The DUF4911 domain-containing protein from Desulfuromonadia poses a problem of mixed chemistry. Its largely helical site sets aromatic and aliphatic side chains next to several charged ones, so a binder has to cover nonpolar surface while accommodating groups that are costly to take out of water. The binder here is an antibody Fv, with a heavy chain (HC) and a light chain (LC).

Target sequence: MIEQGEITRYFQLERRDLVYLKFIVEAYEGLATLSTADRERGIVVISYHRHFAEDLDALLTALGTEIALQEVTGMENLLHA

Starting design: VH: QVQLQESGPGLVKPSETLSLTCTVSGFIISNHFWHWVRQAPGKGLEWLGVILPRGLTFYNTPFTSRLTISVDTSKNQFSLKLSSVTAADTAVYYCARLSRLALLHWGQGTLVTVSS VL: EIVLTQSPDFQSVTPKEKVTITCRASQSVLGYLHWYQQKPDQSPKLLIKHASTLLSGIPSRFSGSGSGTDFTLTINSLEAEDAATYYCQQSLLPPSTFGQGTKLEIK

Backbone model:
């Protein structure tokens, strides 16, 4: 993790909050990539380089106080194919 | 024990820069979204801007050329600078913290008068 | 910019009456609409978040409803202490905006 570069994290949130989340993440130009993995279930993928991990951790912590942003594990196995 | 306190000069001359600081206790400043709101005497609330982690800012459209919001993490403070002020900038200025997308915590407000 | 228009601008109300204040958004705010009470010489106080969620410690005579573009704050059985100015605010996207305010007086 500390040596390799890209960090990928999955989050579940209310579909209506997707608009807000996308706006905020996109305003941090080039820091992270947001993709919608399952629009109906409100599952997104956030990817960023480990160089920005401290900044992204702060942002995601702050976002968690504003919207119900639940990190999920194991979703990458269910979402690939 | 959440507290936000505005501080700064109460009188500013026209064309100069209005500068205010909000001192925060009870939160780590880098983990939250911080807002400035003002209210001219007898008028409604006017949202000025917000600063997010890593110093990303959004400003209300009329203020984009004059407003700067910044954070000093070592002092747990965030600040507002408004350049080229006129009498129209006379207002009570509030700092506030967003929680669940609503402004839950407000400072007591500080009146800034722009007068020659 | 999302414009919020409150109605009425001012209302004089007898105690124990029901008061309804409306807030109309120029476009959908997806329920990210909040109501504040402000008494003279005080900071605004959050009453209702997300259209209908009453904050702890706020009297149950206050309620909120609505979604999308049309929102309502209701005060059932108004009390003298409710004399104040009320603001709606949207927080869907920056720039956040407030309604122009509704001043309630008790008579």
């Amino acid at each position: 993790m500390i040596e390799q570069g890209e960090i990928t994290r999955y989050f579940q949130l209310e579909r209506r909050d997707l608009v807000y989340l996308k706006f905020i993440v996109e305003a941090y130009e080039g820091l992270a990539t947001l993709s919608t993995a399952d629009r109906e279930r409100g599952i997104v993928v956030i990817s960023y380089h480990r160089h920005f991990a401290e900044d992204l951790d702060a942002l995601l912590t702050a976002l968690g106080t504003e919207i119900a942003l639940q990190e999920v594990t194991g979703m990458e196995n269910l979402l690939h194919a | 024990q959440v507290q936000l306190q505005e501080s700064g000069p109460g009188l500013v001359k026209p064309s100069e820069t209005l500068s205010l600081t909000c001192t925060v206790s009870g939160f780590i400043i880098s983990n939250h979204f911080w807002h400035w709101v003002r209210q001219a005497p007898g008028k409604g609330l006017e949202w000025l801007g917000v600063i997010l982690p890593r110093g990303l800012t959004f400003y209300n459209t009329p203020f984009t050329s004059r407003l700067t919001i910044s954070v000093d993490t070592s002092k747990n403070q965030f600040s507002l600078k408004l350049s080229s002020v006129t009498a129209a900038d006379t207002a009570v200025y509030y700092c506030a913290r967003l929680s669940r997308l609503a402004l839950l915590h407000w400072g007591q407000g500080t009146l800034v008068t722009v007068s020659s | 910019e999302i414009v919020l228009t409150q109605s009425p601008d001012f209302q004089s109300v007898t105690p124990k009456e029901k008061v309804t204040i409306t807030c109309r958004a120029s476009q959908s705010v997806l329920g990210y609409l909040h109501w504040y009470q402000q008494k003279p010489d005080q900071s605004p106080k959050l009453l209702i978040k997300h259209a209908s969620t009453l904050l702890s410690g706020i009297p149950s005579r206050f309620s909120g409803s609505g979604s999308g573009t049309d929102f309502t704050l209701t005060i059932n059985s108004l009390e003298a202490e409710d004399a104040a100015t009320y603001y709606c605010q949207q927080s869907l996207l920056p720039p956040s905006t407030f309604g122009q305010g509704t001043k309630l007086e008790i008579k």

All structures and outcomes described here are computed predictions, not measurements. Numbering runs sequentially along each chain and follows no antibody scheme; binder residues carry HC or LC, and residues without a prefix belong to the target.

At the outset, CDR-H1 and CDR-H2 cover target residues from F23 to Y28 and from D55 to E66. CDR-H3 gathers around T65 and E66, while the LC reaches R16, D17 and F23. Each round makes one replacement in the incumbent, the best design so far.

## Round 1: HC L56V

HC L56V is predicted to make the antibody bind the target better. In CDR-H2, leucine rests against A27 and Y28, whereas the shorter valine touches only Y28. Elsewhere, LC Y32 gains packing against D17. A compact side chain may fit more comfortably beside the Y28 ring, although the contacts alone do not establish the cause. The valine variant becomes the incumbent.

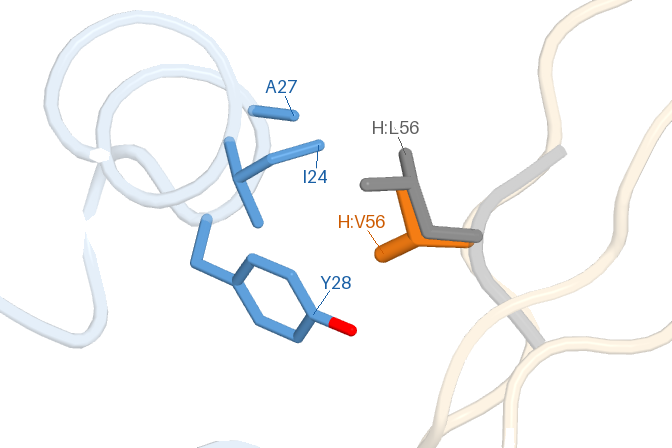
HC L56V beside target I24, A27 and Y28, with the old side chain in gray, the new one in orange and target residues in blue. Throughout, dashed lines are the polar contacts of just the one model drawn; the text goes by what most predictions agree on, which may be fewer bonds.

## Round 2: LC P94A

The computed binding call for LC P94A is a loss. Both proline and alanine at this CDR-L3 position lie against F23. Proline offers the aromatic ring more nonpolar surface and also restrains the loop backbone, and either property could account for its advantage. Proline stays.

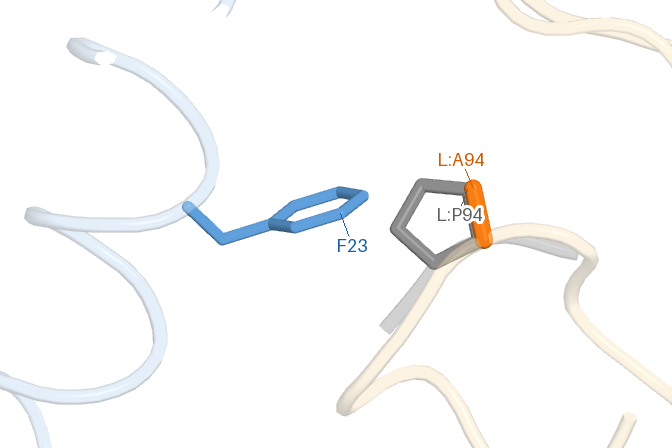
LC P94A beside target F23.

## Round 3: HC S99K

With HC S99K, binding is expected to be compromised. Serine in CDR-H3 only grazes T65 and E66, and lysine does the same, forming no salt bridge with the nearby glutamate. HC F58 gains contact with I24, while HC R54 loses contact with target L31. These shifts do not clearly explain the decline, and the replacement is dropped.

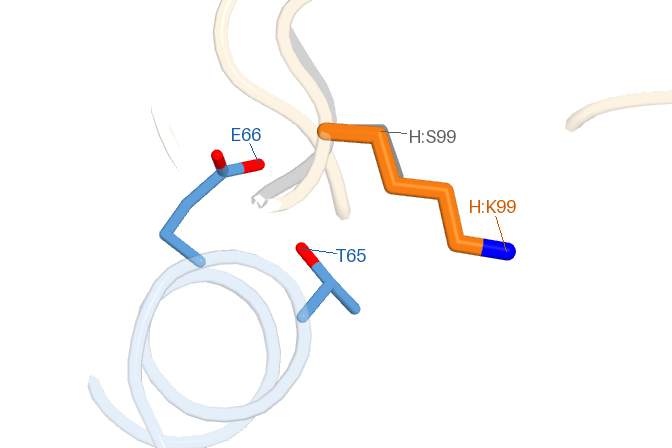
HC S99K beside target T65 and E66.

## Round 4: HC L101F

In terms of predicted binding, HC L101F is a large step backward from the incumbent. This CDR-H3 leucine nestles against Y20, E66 and I67, and its backbone forms a hydrogen bond to E66. The phenylalanine variant cannot be placed reliably on the target, so its contacts are unknown. A broad, rigid ring may be the wrong shape for this space. The incumbent stands.

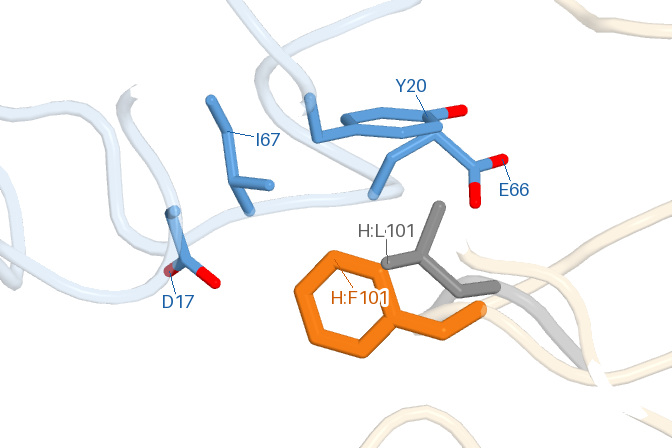
HC L101F with target D17, Y20, E66 and I67.

## Round 5: HC P53Y

HC P53Y makes the modelled binding far worse. Proline in CDR-H2 fits against A58, L59 and A62, with a hydrogen bond from its backbone to Y28. With tyrosine, the prediction settles on no trustworthy arrangement of the complex. The two target alanines probably let the loop approach the helix closely, leaving little room for a phenol ring. Tyrosine is rejected.

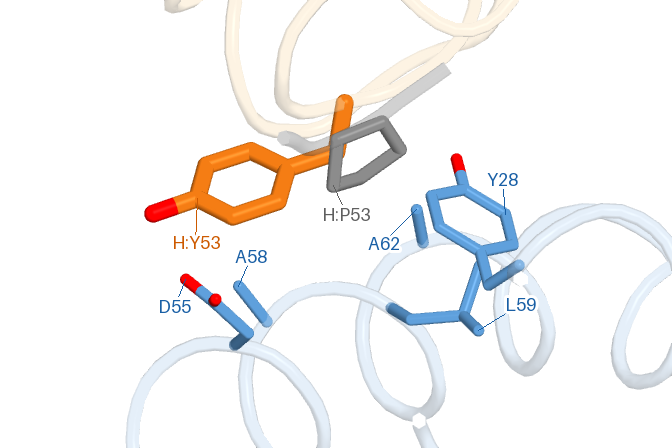
HC P53Y with target Y28, D55, A58, L59 and A62.

## Round 6: HC P53S

For HC P53S, the prediction is a loss of binding. Serine preserves the backbone hydrogen bond to Y28 and the contact with L59, but gives up A58 and A62. Together with the tyrosine result, this suggests a shallow nonpolar patch that proline fills, serine underfills and tyrosine overcrowds. The incumbent keeps its proline.

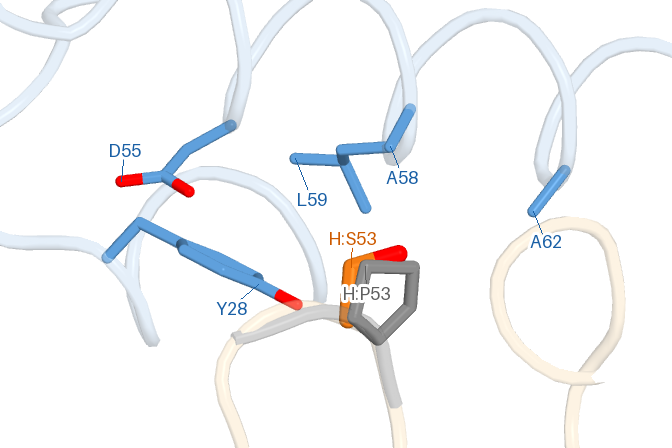
HC P53S beside target Y28, D55, A58, L59 and A62.

## Round 7: HC L101R

If HC L101R is made, binding is predicted to improve. Arginine retains leucine's contacts with Y20 and E66 and the backbone hydrogen bond to E66. It loses the contact with I67 but reaches D17 to form a salt bridge. Its slender, flexible stem plausibly stands in for leucine, as a phenyl ring apparently cannot, while its tip supplies a complementary charge.

The surroundings adjust as well. HC F58 meets I24, the LC L30 backbone bonds to R16, and HC R54 leaves target L31. LC Y32 exchanges its hydrogen bond to the R16 backbone for one to the side chain, and ceases to pack against D17. Arginine is carried forward alongside HC V56.

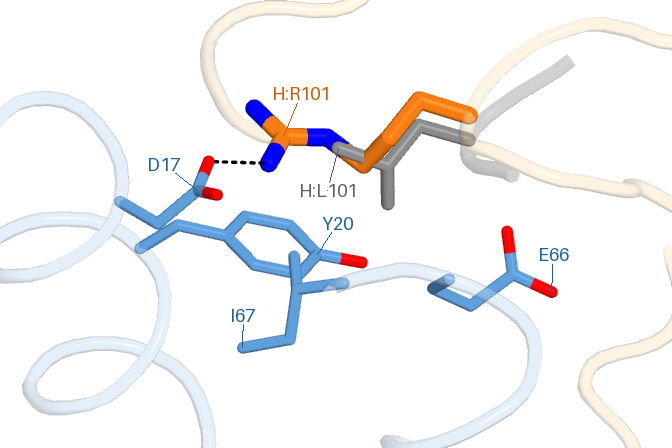
HC L101R beside target D17, Y20, E66 and I67.

## Round 8: HC R101Q

HC R101Q is a step back from the incumbent in computed binding. Glutamine lies along T65, E66 and I67 and forms a hydrogen bond to the I67 backbone. The D17 salt bridge, the Y20 contact and the backbone bond to E66 all disappear. A shorter, neutral amide seems unable to replace arginine's reach and charge, and arginine remains.

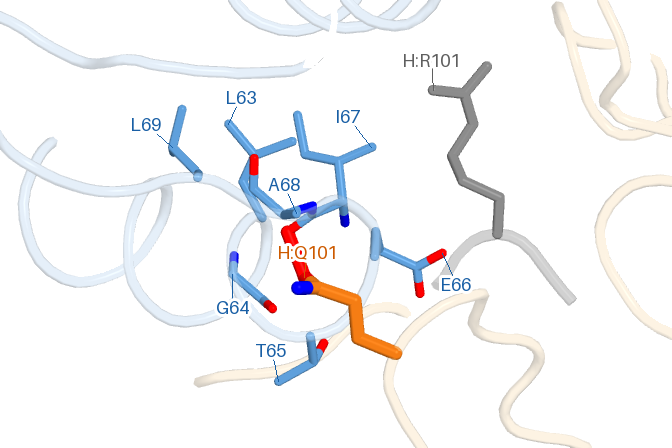
HC R101Q near target residues L63 through L69, with the old binder laid onto the new pose.

## Round 9: HC L98D

HC L98D leaves the antibody binding about as well as before in the prediction. Leucine in CDR-H3 touches E66; aspartate keeps that contact but brings a negative charge close to the glutamate. Any repulsion may be offset by the benefit of a smaller, polar group beside a carboxylate. The incumbent is unchanged.

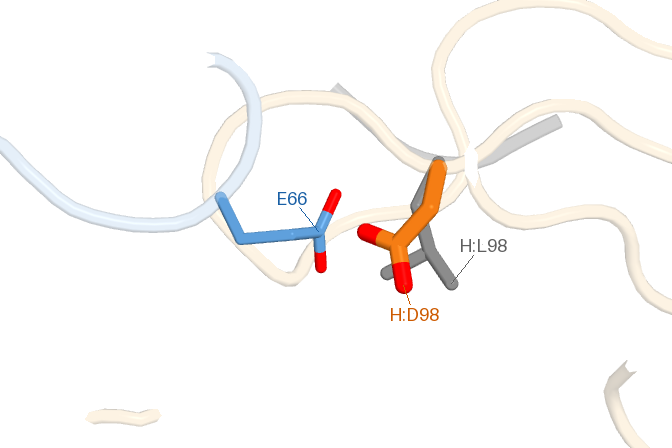
HC L98D beside target E66.

## Round 10: LC L30Q

The modelled binding call for LC L30Q is essentially no change. This CDR-L1 leucine bonds to R16 through its backbone, whereas glutamine only brushes that residue. Meanwhile, LC Y32 shifts its hydrogen bond from the side chain of R16 to its backbone. The two arrangements appear roughly equivalent, and leucine is retained.

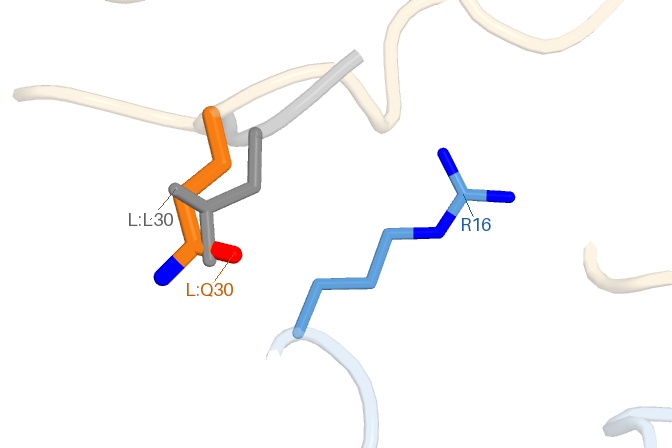
LC L30Q beside target R16.

## Round 11: LC L30D

With LC L30D, binding is expected to be largely untouched. Aspartate could in principle pair with R16, but it makes only glancing contact, and leucine's backbone hydrogen bond is lost. Opposite charges in the same neighborhood do not necessarily form a salt bridge. This replacement is not carried forward.

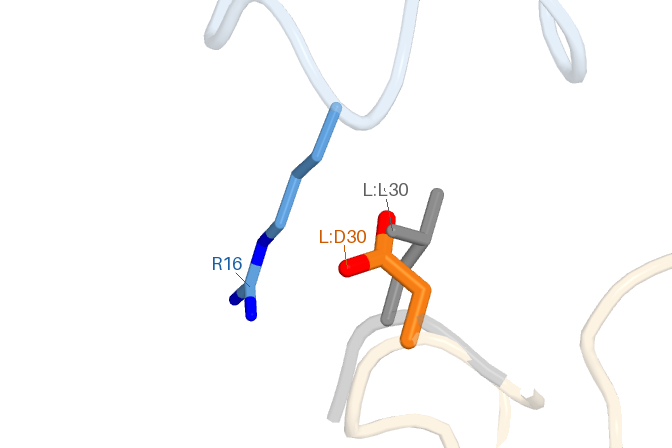
LC L30D beside target R16.

## Round 12: HC R100S

In predicted binding, HC R100S is neither a gain nor a loss relative to the incumbent. Arginine and serine at this CDR-H3 position make the same backbone-to-backbone hydrogen bond with T65. That bond uses no side-chain atoms, which probably explains why so large a change in size and charge is tolerated. Arginine stays in place.

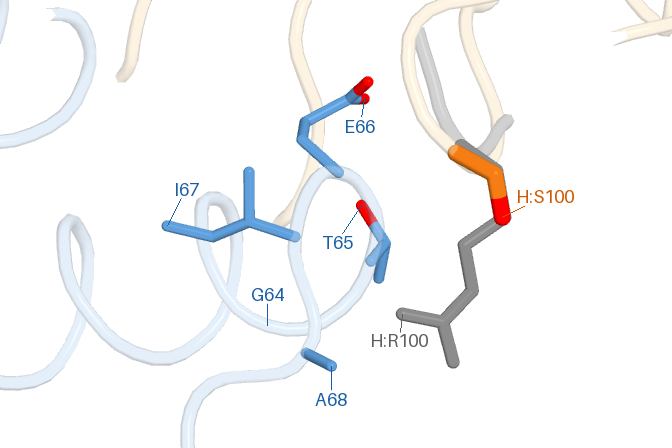
HC R100S beside target G64, T65, E66, I67 and A68.

## Round 13: HC V56Y

HC V56Y is predicted to make the antibody bind far worse. Tyrosine keeps valine's contact with Y28 and adds a hydrogen bond to D55. HC R54 gains a salt bridge with E54 and contact with A58, and HC R101 touches I67. Against these additions, HC N31 loses T61 and LC L93 loses Y20.

The contacts do not explain so large a decline. Valine outranks both leucine and tyrosine here, so bulk may strain the fit in ways that new polar bonds cannot repay. Valine is kept.

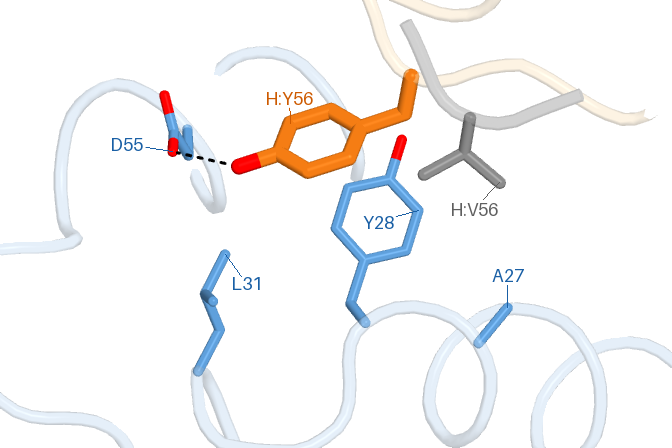
HC V56Y beside target A27, Y28, L31 and D55.

## Round 14: HC L98S

For HC L98S, the computed result is a gain in binding. Where leucine merely leans on E66, serine forms a hydrogen bond with it. The residues tried here suggest that the carboxylate prefers a neutral donor: leucine has no polar group to offer, aspartate is polar but like-charged, and serine supplies a hydroxyl without repulsion. Serine joins HC V56 and HC R101 in the incumbent.

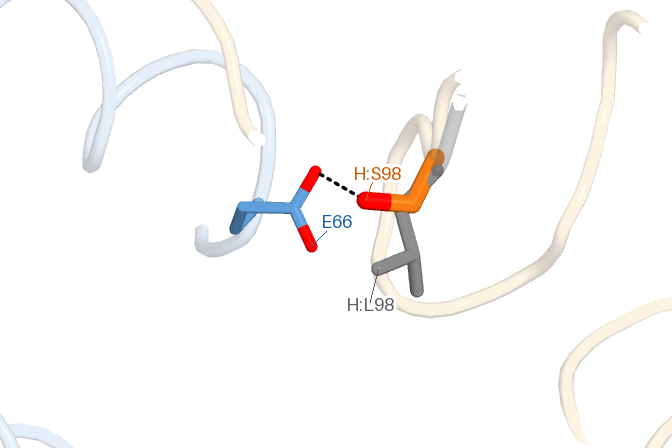
HC L98S beside target E66.

## Round 15: HC F33Y

If HC F33Y is made, binding is expected to be severely compromised. The CDR-H1 phenylalanine sits against A62, L63 and E66, and the tyrosine variant yields no dependable model of the complex. Since the two residues differ only by a hydroxyl, the ring tip may occupy a space with neither room nor a bonding partner for that group. Phenylalanine remains.

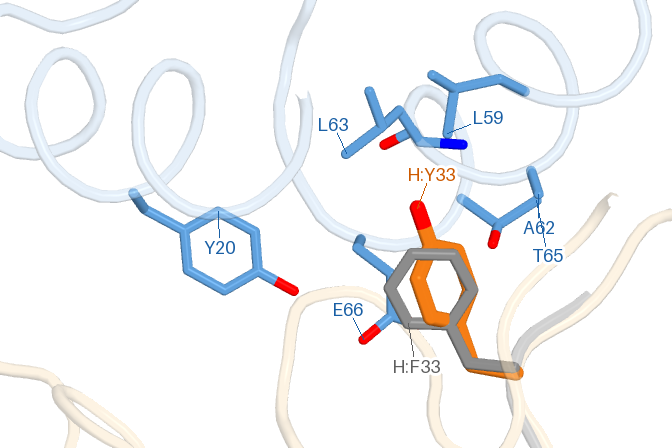
HC F33Y with target Y20, L59, A62, L63, T65 and E66, the variant laid onto the earlier design's pose.

## Round 16: HC L52E

HC L52E falls far behind the incumbent in predicted binding. Leucine in CDR-H2 covers I24 and Y28; with glutamate, the antibody's placement is too uncertain to assign contacts. A likely cause is the cost of stripping water from a carboxylate to set it on a largely nonpolar surface. The incumbent holds.

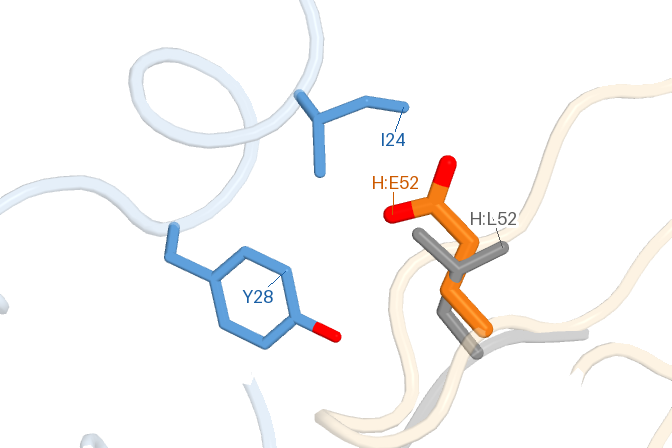
HC L52E with target I24 and Y28, the variant laid onto the earlier design's pose.

## What the target asks of a binder

The best design overall carries HC L56V, HC L98S and HC L101R. Its interface is modelled with confidence, and its predicted binding is far better than that of the starting design.

Final design: VH: QVQLQESGPGLVKPSETLSLTCTVSGFIISNHFWHWVRQAPGKGLEWLGVILPRGVTFYNTPFTSRLTISVDTSKNQFSLKLSSVTAADTAVYYCARSSRRALLHWGQGTLVTVSS VL: EIVLTQSPDFQSVTPKEKVTITCRASQSVLGYLHWYQQKPDQSPKLLIKHASTLLSGIPSRFSGSGSGTDFTLTINSLEAEDAATYYCQQSLLPPSTFGQGTKLEIK

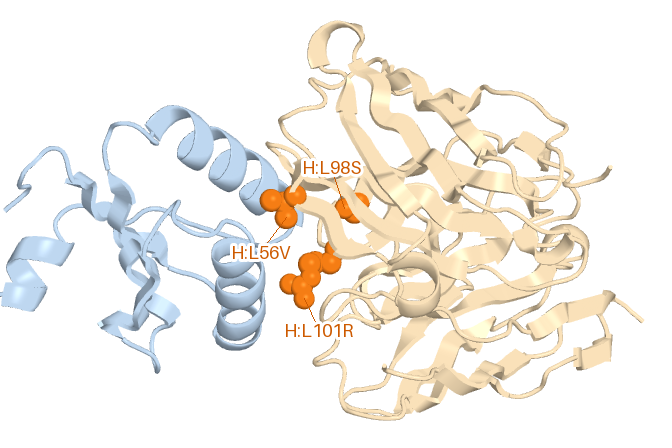
The whole final complex, with the target in pale blue, the binder in pale orange and the side chains that differ from the start as orange spheres.

The predictions favor a closely fitted nonpolar core: HC F33 against A62 and L63, HC L52 against I24 and Y28, and HC P53 against A58, L59 and A62. Beside these, they prefer a compact valine at HC 56 on Y28 and proline at LC 94 on F23.

At the acidic residues, they favor partners that actually form a bond, with a small hydroxyl donor at HC 98 for E66 and an arginine at HC 101 that lies along Y20 and reaches D17. HC 100 and LC 30, which bond through their backbones, tolerate the replacements tried, while HC 99 fares better as serine than as lysine.

The largest predicted penalties come from aromatic rings at HC 53, 56 and 101, an added hydroxyl at HC 33 and a negative charge at HC 52. Trading either proline for a smaller, more flexible residue also costs predicted binding, though less severely.